The target is a VOC domain-containing protein from Bacillota, with this sequence: MNIQFHHIQITVNDVKKAEGFYDQLFAVLDFDLQKKYSGYLEHADMEVVEYIGDSFDFGICSPRKEWKNEKIDSRKPGSVQHIAFKAESREVVDAIFPKIKALGVKILHDRPMEYKERIAPNYYALFFESPEGIRFELFHYA

Our starting point is a helical minibinder of 67 residues: MKSEVYIIDLKNHIEKIIKRYKNGEISKETAKRHVAVVLRYELPEVVSDKKLAKKLVSTAKELLKEI

Predicted complex (target, then binder):
Amino acid sequence: MNIQFHHIQITVNDVKKAEGFYDQLFAVLDFDLQKKYSGYLEHADMEVVEYIGDSFDFGICSPRKEWKNEKIDSRKPGSVQHIAFKAESREVVDAIFPKIKALGVKILHDRPMEYKERIAPNYYALFFESPEGIRFELFHYA
Amino acid sequence: MKSEVYIIDLKNHIEKIIKRYKNGEISKETAKRHVAVVLRYELPEVVSDKKLAKKLVSTAKELLKEI
Repeated sequence: MNIQFHHIQITVNDVKKAEGFYDQLFAVLDFDLQKKYSGYLEHADMEVVEYIGDSFDFGICSPRKEWKNEKIDSRKPGSVQHIAFKAESREVVDAIFPKIKALGVKILHDRPMEYKERIAPNYYALFFESPEGIRFELFHYA
Repeated sequence: MKSEVYIIDLKNHIEKIIKRYKNGEISKETAKRHVAVVLRYELPEVVSDKKLAKKLVSTAKELLKEI
């Protein structure tokens, strides 16, 4: 039995504003943006943008009206604590790092770091946040 | 009547995708993936109504024959 991760949909505060950032992020991660879906699902009252990849899809959607001003906080129960993308090598993490930095996002320690003692030997990771504060990781370990 | 509105709404979304395909805006494969995205997010909103969910899926399958 081989169960694989297929997609995740996350709720963001403002889909149109977030789309500007996620277009850039997924271009950096080598997604074919010609495949992107965007639409408004009337009965759900939900804006959707879906980044369609070779290995997985990543979606963003609008919140329900009563939650549109809810502050994003990775420590709220049920929230996204972070999402990690695995790179094929440390060299890929280093090659992508300046492209992520050019997006102007908050980067933990301002660079990729080794997490040998906290996670695993040869664990190399870049942690960054979306403009709304959703936490991401690009990592490699051997 | 509520269930009919969901079917009409799904048809409208898929018909828009078919139009983009026929206009050369997206490929056949991309159009099929867009239909899957629409279903992926519409079905959870109606999952408690098994008859409606089943009809939504069959409606989408029928429309996909035009792609």

The site spans strands and helices of the target. Binder helix 2 lies across the strands, meeting hydrophobic surface at target Y37, L41, V48 and I52 and negative charge at E50 and D57. Binder helix 1 sits beside target E42 and H43.

Every structure and outcome here is a computed prediction, and none comes from a laboratory. Each step makes several substitutions in the binder and compares the result with the baseline, the best design so far.

We begin with V5H, H34M, V37H and Y41N. Binder V5 has no stable partner, H34 hydrogen-bonds to the backbone of target K35 and K36, and V37 rests on target Y37 and E50. Binder Y41 hydrogen-bonds to target Q9 and E50 while nestling against L41, M46 and V48. As modeled, this set appears to impair binding. The variant has no reliable placement, perhaps because so much of helix 2's contact surface changes at once.

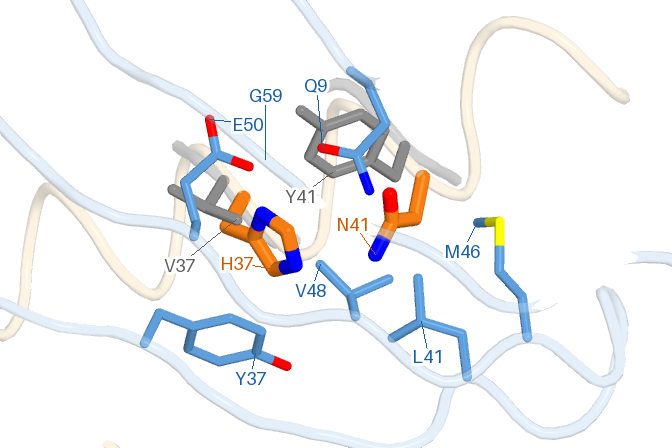
Y41N and V37H, laid onto the earlier pose near target Q9, Y37 and E50, with old side chains gray, new ones orange and target residues blue. Each close-up shows one of several predicted models, with close polar atoms joined by dashes; some don't hold up in repeat predictions, and the text doesn't count them.

Next come R20F, T30N and V38Y. Binder R20 makes no lasting contact, T30 leans on target K35, and V38 on target Y37. This variant is predicted to bind more weakly than the baseline. Its position is uncertain, though a bulky tyrosine may fit poorly where valine meets the target's ring.

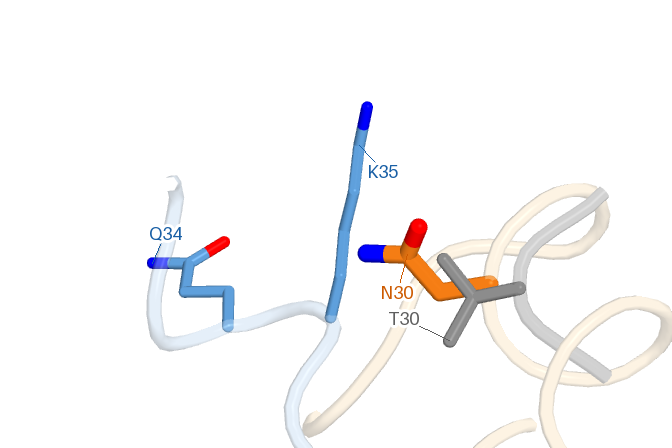
T30N beside target Q34 and K35.

Now take R40Q, Y41L and E45D. Binder R40 touches target H7 and forms salt bridges with E50 and D57, Y41 occupies the patch around target V48, and E45 is unengaged. Per the model, the combination probably lowers affinity. No dependable pose emerges. Losing the salt bridges and tyrosine's hydrogen bonds together could be responsible, but we cannot separate their effects.

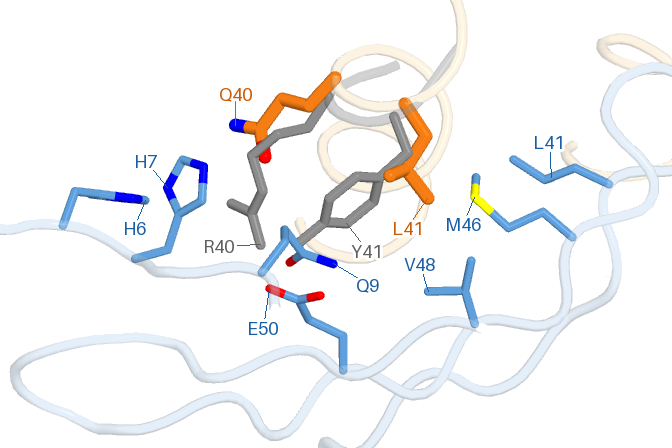
Y41L and R40Q near target H7, Q9, V48 and E50.

Consider D9H, V37L and E45L. Binder D9 lies close to another acid, target E42, while V37 contacts target Y37 and E50, and E45 is free. In the prediction, the variant performs on par with the baseline. Binder H9 now rests on target E42, L37 keeps the same partners, and L45 reaches target H43 and A44. Binder H13 trades its contacts with target L41 and E42 for a hydrogen bond to Y37, so gains and losses may cancel.

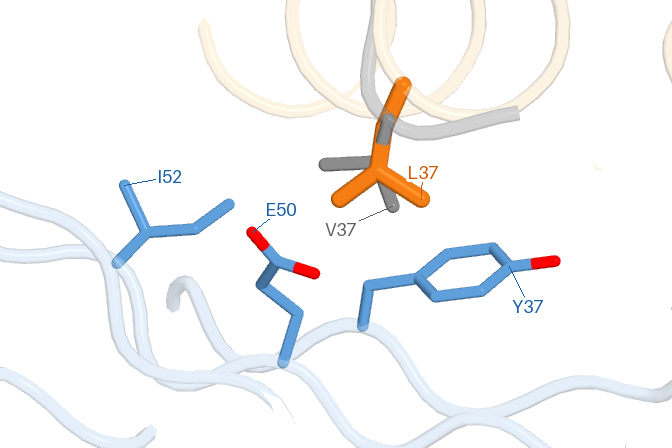
V37L among target Y37, E50 and I52.

The following step combines V5Q, H34S, R40Q and Y41V. Apart from the idle V5, these binder residues supply hydrogen bonds or salt bridges to target K35, K36, Q9, E50 and D57. For this mutant, predicted binding is diminished. There is no trustworthy pose, but the shorter side chains plausibly cannot reach their old partners.

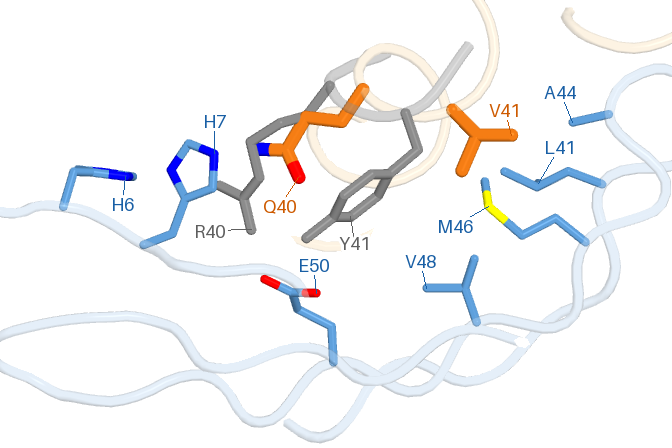
Y41V and R40Q, laid onto the earlier pose near target H7, L41, V48 and E50.

We turn to Y6T, V38D, E42I and E45Q. Binder Y6 lies against target H43 and V38 against target Y37. The binder's own E42 grazes target L41, and E45 has no partner. Predicted affinity is essentially unaltered. That result deserves caution, because the variant cannot be placed with confidence and no contacts explain it.

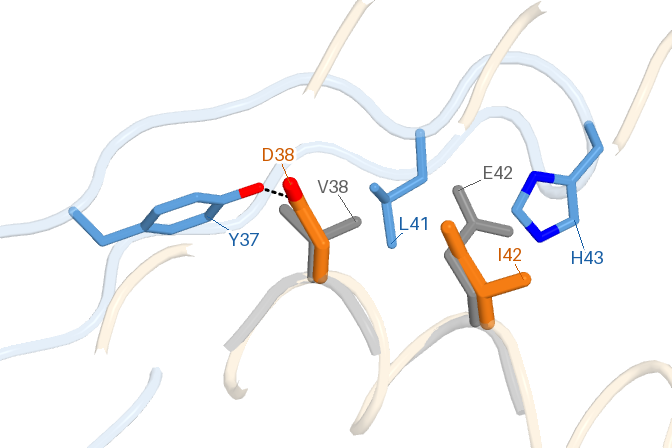
V38D and E42I near target Y37, L41 and H43.

Then come D9H, H13Y and R40T. Binder D9 faces target E42, H13 hydrogen-bonds to that glutamate and touches target L41, and R40 pairs with target E50 and D57. The modeled changes appear to leave binding unaffected. Binder H9 contacts target E42, Y13 hydrogen-bonds to its side chain and backbone, and I17 meets target Y37. These gains may offset the salt bridges lost with T40, which only brushes target H7 and Q9.

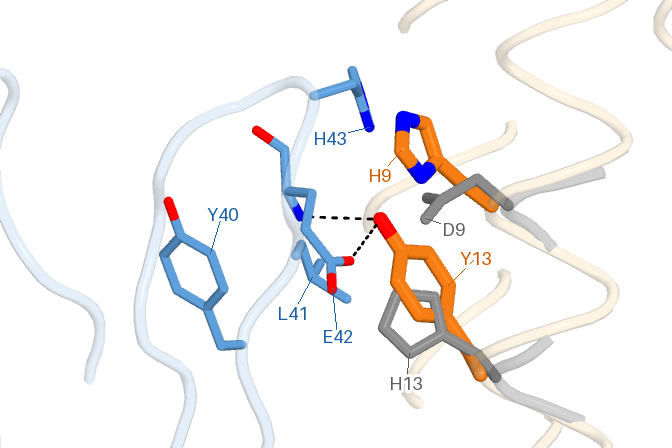
H13Y and D9H beside target L41, E42 and H43.

Now we have V5L, Y6L, D9T and V38E. Binder V5 is unengaged, and the others sit by target H43, E42 and Y37, respectively. The variant is expected to bind about as well as the baseline. Binder L5 stays free, L6 and T9 make only glancing contact, and E38 adds a hydrogen bond to target Y37. That bond and reduced charge repulsion may balance the looser packing.

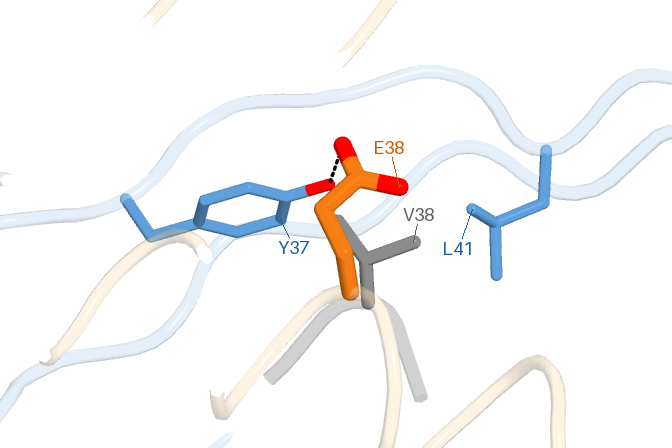
V38E beside target Y37 and L41.

The next set is R20E, R33F, V37A and E42I. Binder R33 lies near the like charge of target K35, touches I52, hydrogen-bonds to the G53 backbone and pairs with D57. Binder V37 covers target Y37 and E50, while R20 and E42 offer little or no contact. By the model's estimate, affinity probably falls. The pose is unresolved; losing arginine's polar links along with valine's bulk is a plausible cause.

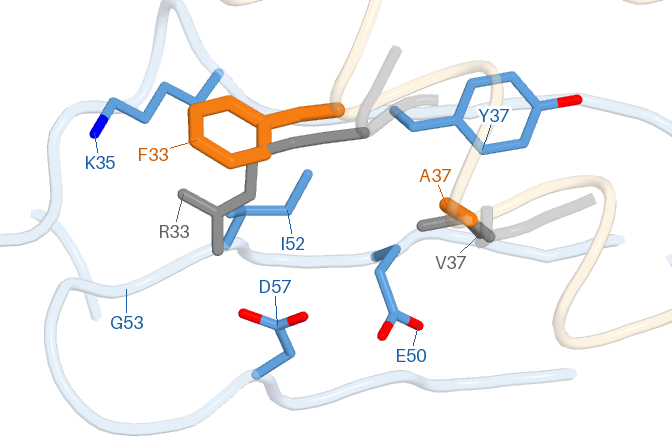
R33F and V37A near target K35, Y37, I52 and D57.

Still on the starting design, we come to D9S, H13S, E42V and T59I. Binder D9 and H13 both face target E42, binder E42 skims target L41, and T59, in helix 3, makes no steady contact. Against the target, this variant is predicted to perform far better, and it becomes the baseline.

Binder S9 fits against target E42 and H43, hydrogen-bonding to both backbones and to the histidine side chain. Binder V42 also meets target H43. Although S13 hardly reaches the target, binder N12 now hydrogen-bonds to target E42, and I17 settles on target Y37. Smaller side chains and fewer acids probably let the binder sit more snugly here. Removing the charge at position 9 seems insufficient, since earlier sets with histidine or threonine brought no gain. Binder I59 is carried along without a partner.

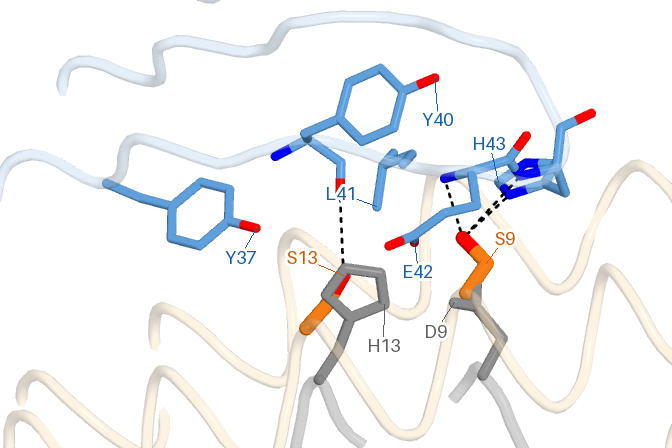
D9S and H13S near target Y37, L41, E42 and H43.

On this baseline we try V5L, E25D and I26S. Binder V5 now contacts target E42 and H43. In the binder's loop, E25 is free and I26 just reaches target Q34. The mutant's predicted binding is preserved, and the baseline stays. Binder L5 retains target H43, and neither loop residue engages. Hydrogen bonds from binder S9 and R20 to the backbone of target H43 and S38 disappear, apparently at little cost.

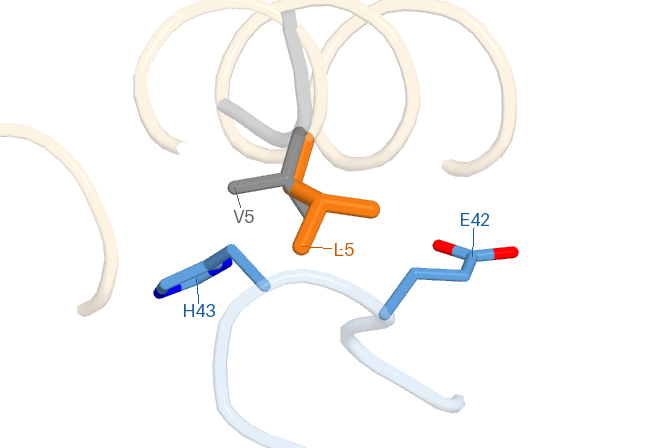
V5L beside target E42 and H43.

Next are V5S, Y6R and V42A, all at binder positions that touch target H43. Predicted affinity is severely compromised. Binder R6 keeps that contact, but S5 loses it and A42 scarcely makes it, while N12 lets go of target E42. Shrinking both valines likely strips away nonpolar cover around the histidine, though the arginine could contribute too.

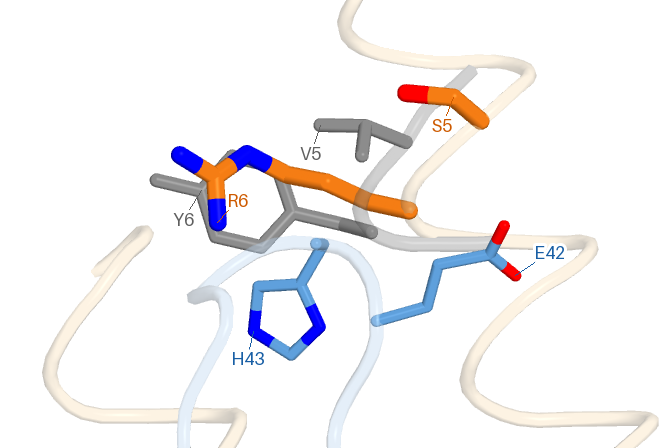
V5S and Y6R facing target E42 and H43.

We move to S13Y, R20Y, R40I and Y41L. Binder S13 lightly touches target Y37, Y40 and L41, and R20 hydrogen-bonds to the target S38 backbone. Binder R40 holds its salt bridges, and Y41 sits by target Q9 and V48. In the model, these substitutions appear to impair binding greatly. Without a credible pose, we can only suspect lost polar links and added bulk on helix 1.

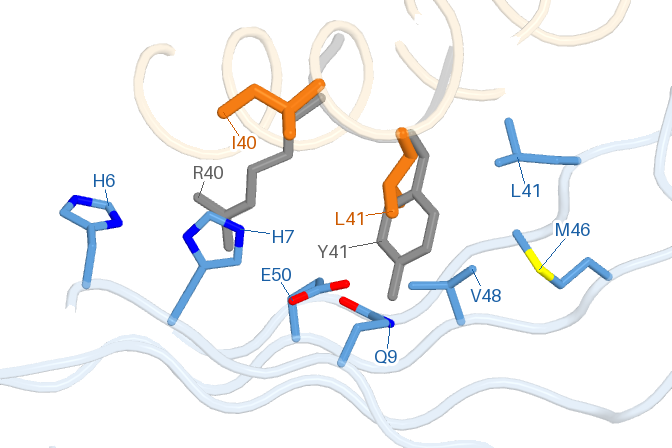
Y41L and R40I near target H7, Q9, V48 and E50.

Consider now V5I, S9D, V42E and E45D. Binder V5, S9 and V42 surround target H43, and E45 brushes target H43 and A44. This variant is predicted to bind far more weakly than the baseline. Many contacts survive, including the hydrogen bonds from position 9. But binder D9 again puts negative charge beside target E42, and binder N12 loses its hold on that residue. Restoring the acids at 9 and 42 is the likely problem, suggesting that hydrogen bonds may not compensate for repulsion.

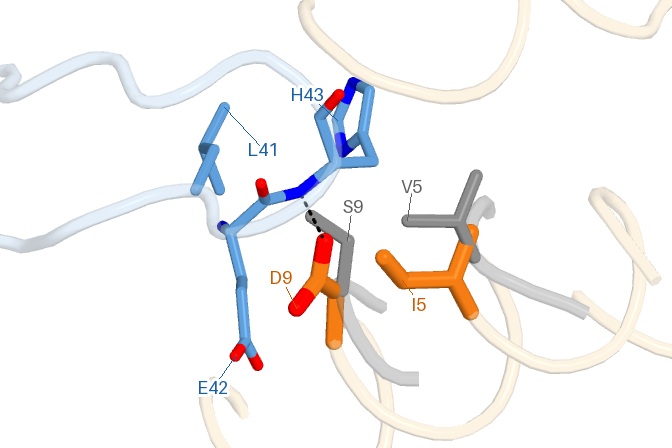
S9D and V5I beside target L41, E42 and H43.

Another step brings N23D, R33Q and Y41L. Binder N23 has no stable contact, R33 pairs with target D57 but lies near K35, and Y41 hydrogen-bonds to target Q9 at the hydrophobic patch. Per the model, the set probably boosts affinity, and it becomes the baseline.

Binder Q33 still rests on target I52, shedding both the salt bridge and the repulsion. Binder L41 fits against target Q9, L41 and V48, E45 gains a hydrogen bond to target H43, and D23 stays free. A neutral residue may suit the mixed charges around position 33. Both earlier sets containing Y41L also removed binder R40, so leucine's success may depend on keeping that neighbor.

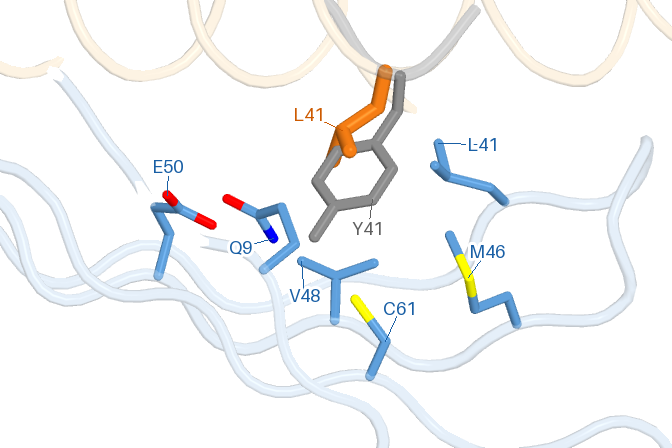
Y41L among target Q9, L41, M46 and V48.

From there we try V5I, Y6V and E45D. All three binder residues contact target H43, and V5 also touches target E42. The variant's computed performance matches the baseline, which we keep. Binder I5 and V6 retain those partners, and D45 still hydrogen-bonds to the histidine. These positions seem to tolerate changes in size when nonpolar contact and hydrogen bonding persist.

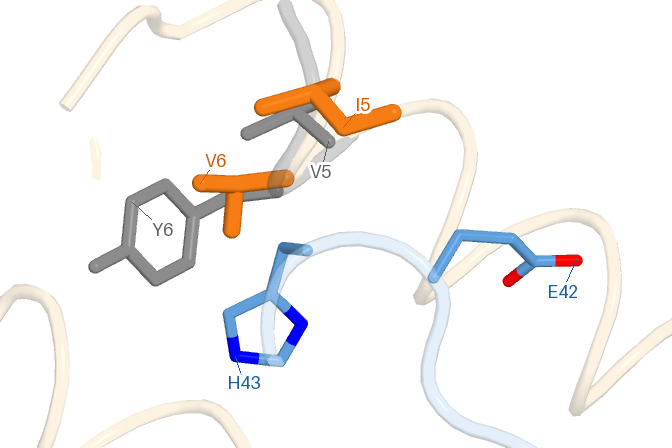
V5I and Y6V beside target E42 and H43.

Now take T30E, H34W, L41S and V42A. Binder T30 and H34 engage the target from K35 to Y37, binder L41 occupies the hydrophobic patch, and V42 touches target H43. For this mutant, expected binding is sharply diminished. Its placement is unclear, but serine and alanine offer less nonpolar surface, and tryptophan may not reproduce histidine's hydrogen bonds.

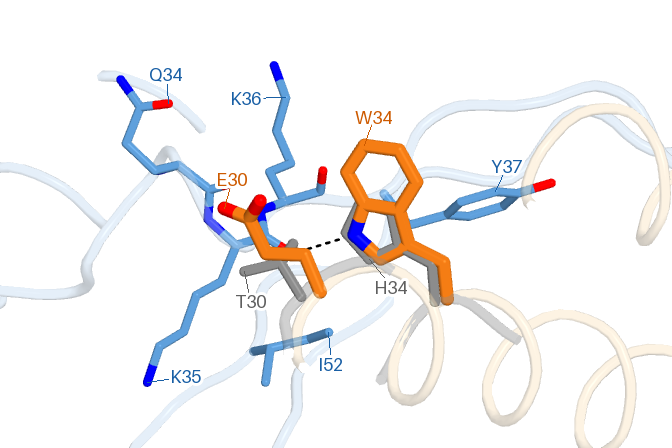
H34W and T30E near target K35, K36 and Y37.

We turn to Y6H, R20H, Q33E and R40W. Binder Y6 contacts target H43, R20 the target S38 backbone, Q33 target I52, and R40 target H7, E50 and D57. Predicted affinity is heavily compromised. Binder H6 keeps its partner, and E33 even gains a salt bridge to target K35. However, binder H20 disengages, binder L41 loses target Q9, and W40 lies against target H6, H7 and D57 without salt bridges. Removing positive charge and adding an acid near the target's acidic residues probably outweighs the new contacts.

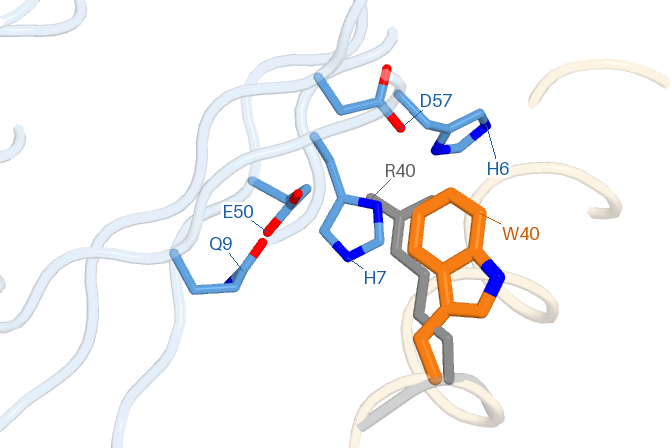
R40W among target H6, H7, E50 and D57.

The best design overall carries D9S, H13S, N23D, R33Q, Y41L, E42V and T59I. It has a confidently modeled interface and is predicted to bind far better than the start. Its sequence is: MKSEVYIISLKNSIEKIIKRYKDGEISKETAKQHVAVVLRLVLPEVVSDKKLAKKLVSIAKELLKEI

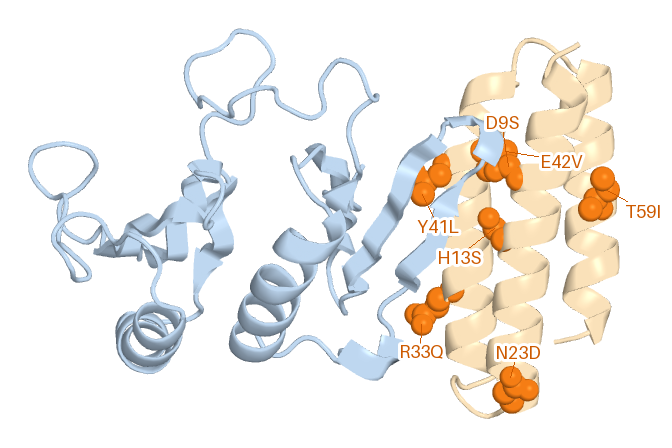
The final complex, with the target pale blue, the binder pale orange and side chains that differ from the start as orange spheres.

So what does this target want? Around target E42 and H43, the predictions favor a small, neutral hydrogen-bonding residue at binder position 9, with serine there and at 13 in the best design. They favor nonpolar cover from binder positions 5, 6 and 42, supported by hydrogen bonds from N12 and an acid at 45.

Along helix 2, they favor binder H34 against the target backbone, valines at 37 and 38 over target Y37, and R40 paired with target E50 and D57. With that arginine present, neutral glutamine at 33 and hydrophobic leucine at 41 do well together.

The predictions argue against acids at binder positions 9 and 42 together, shrinking the valines at 5 and 42, and residues smaller than leucine at 41. Replacing R40 usually accompanies a predicted loss, although one set tolerates it. Because every substitution comes with others, these preferences are inferences from combinations.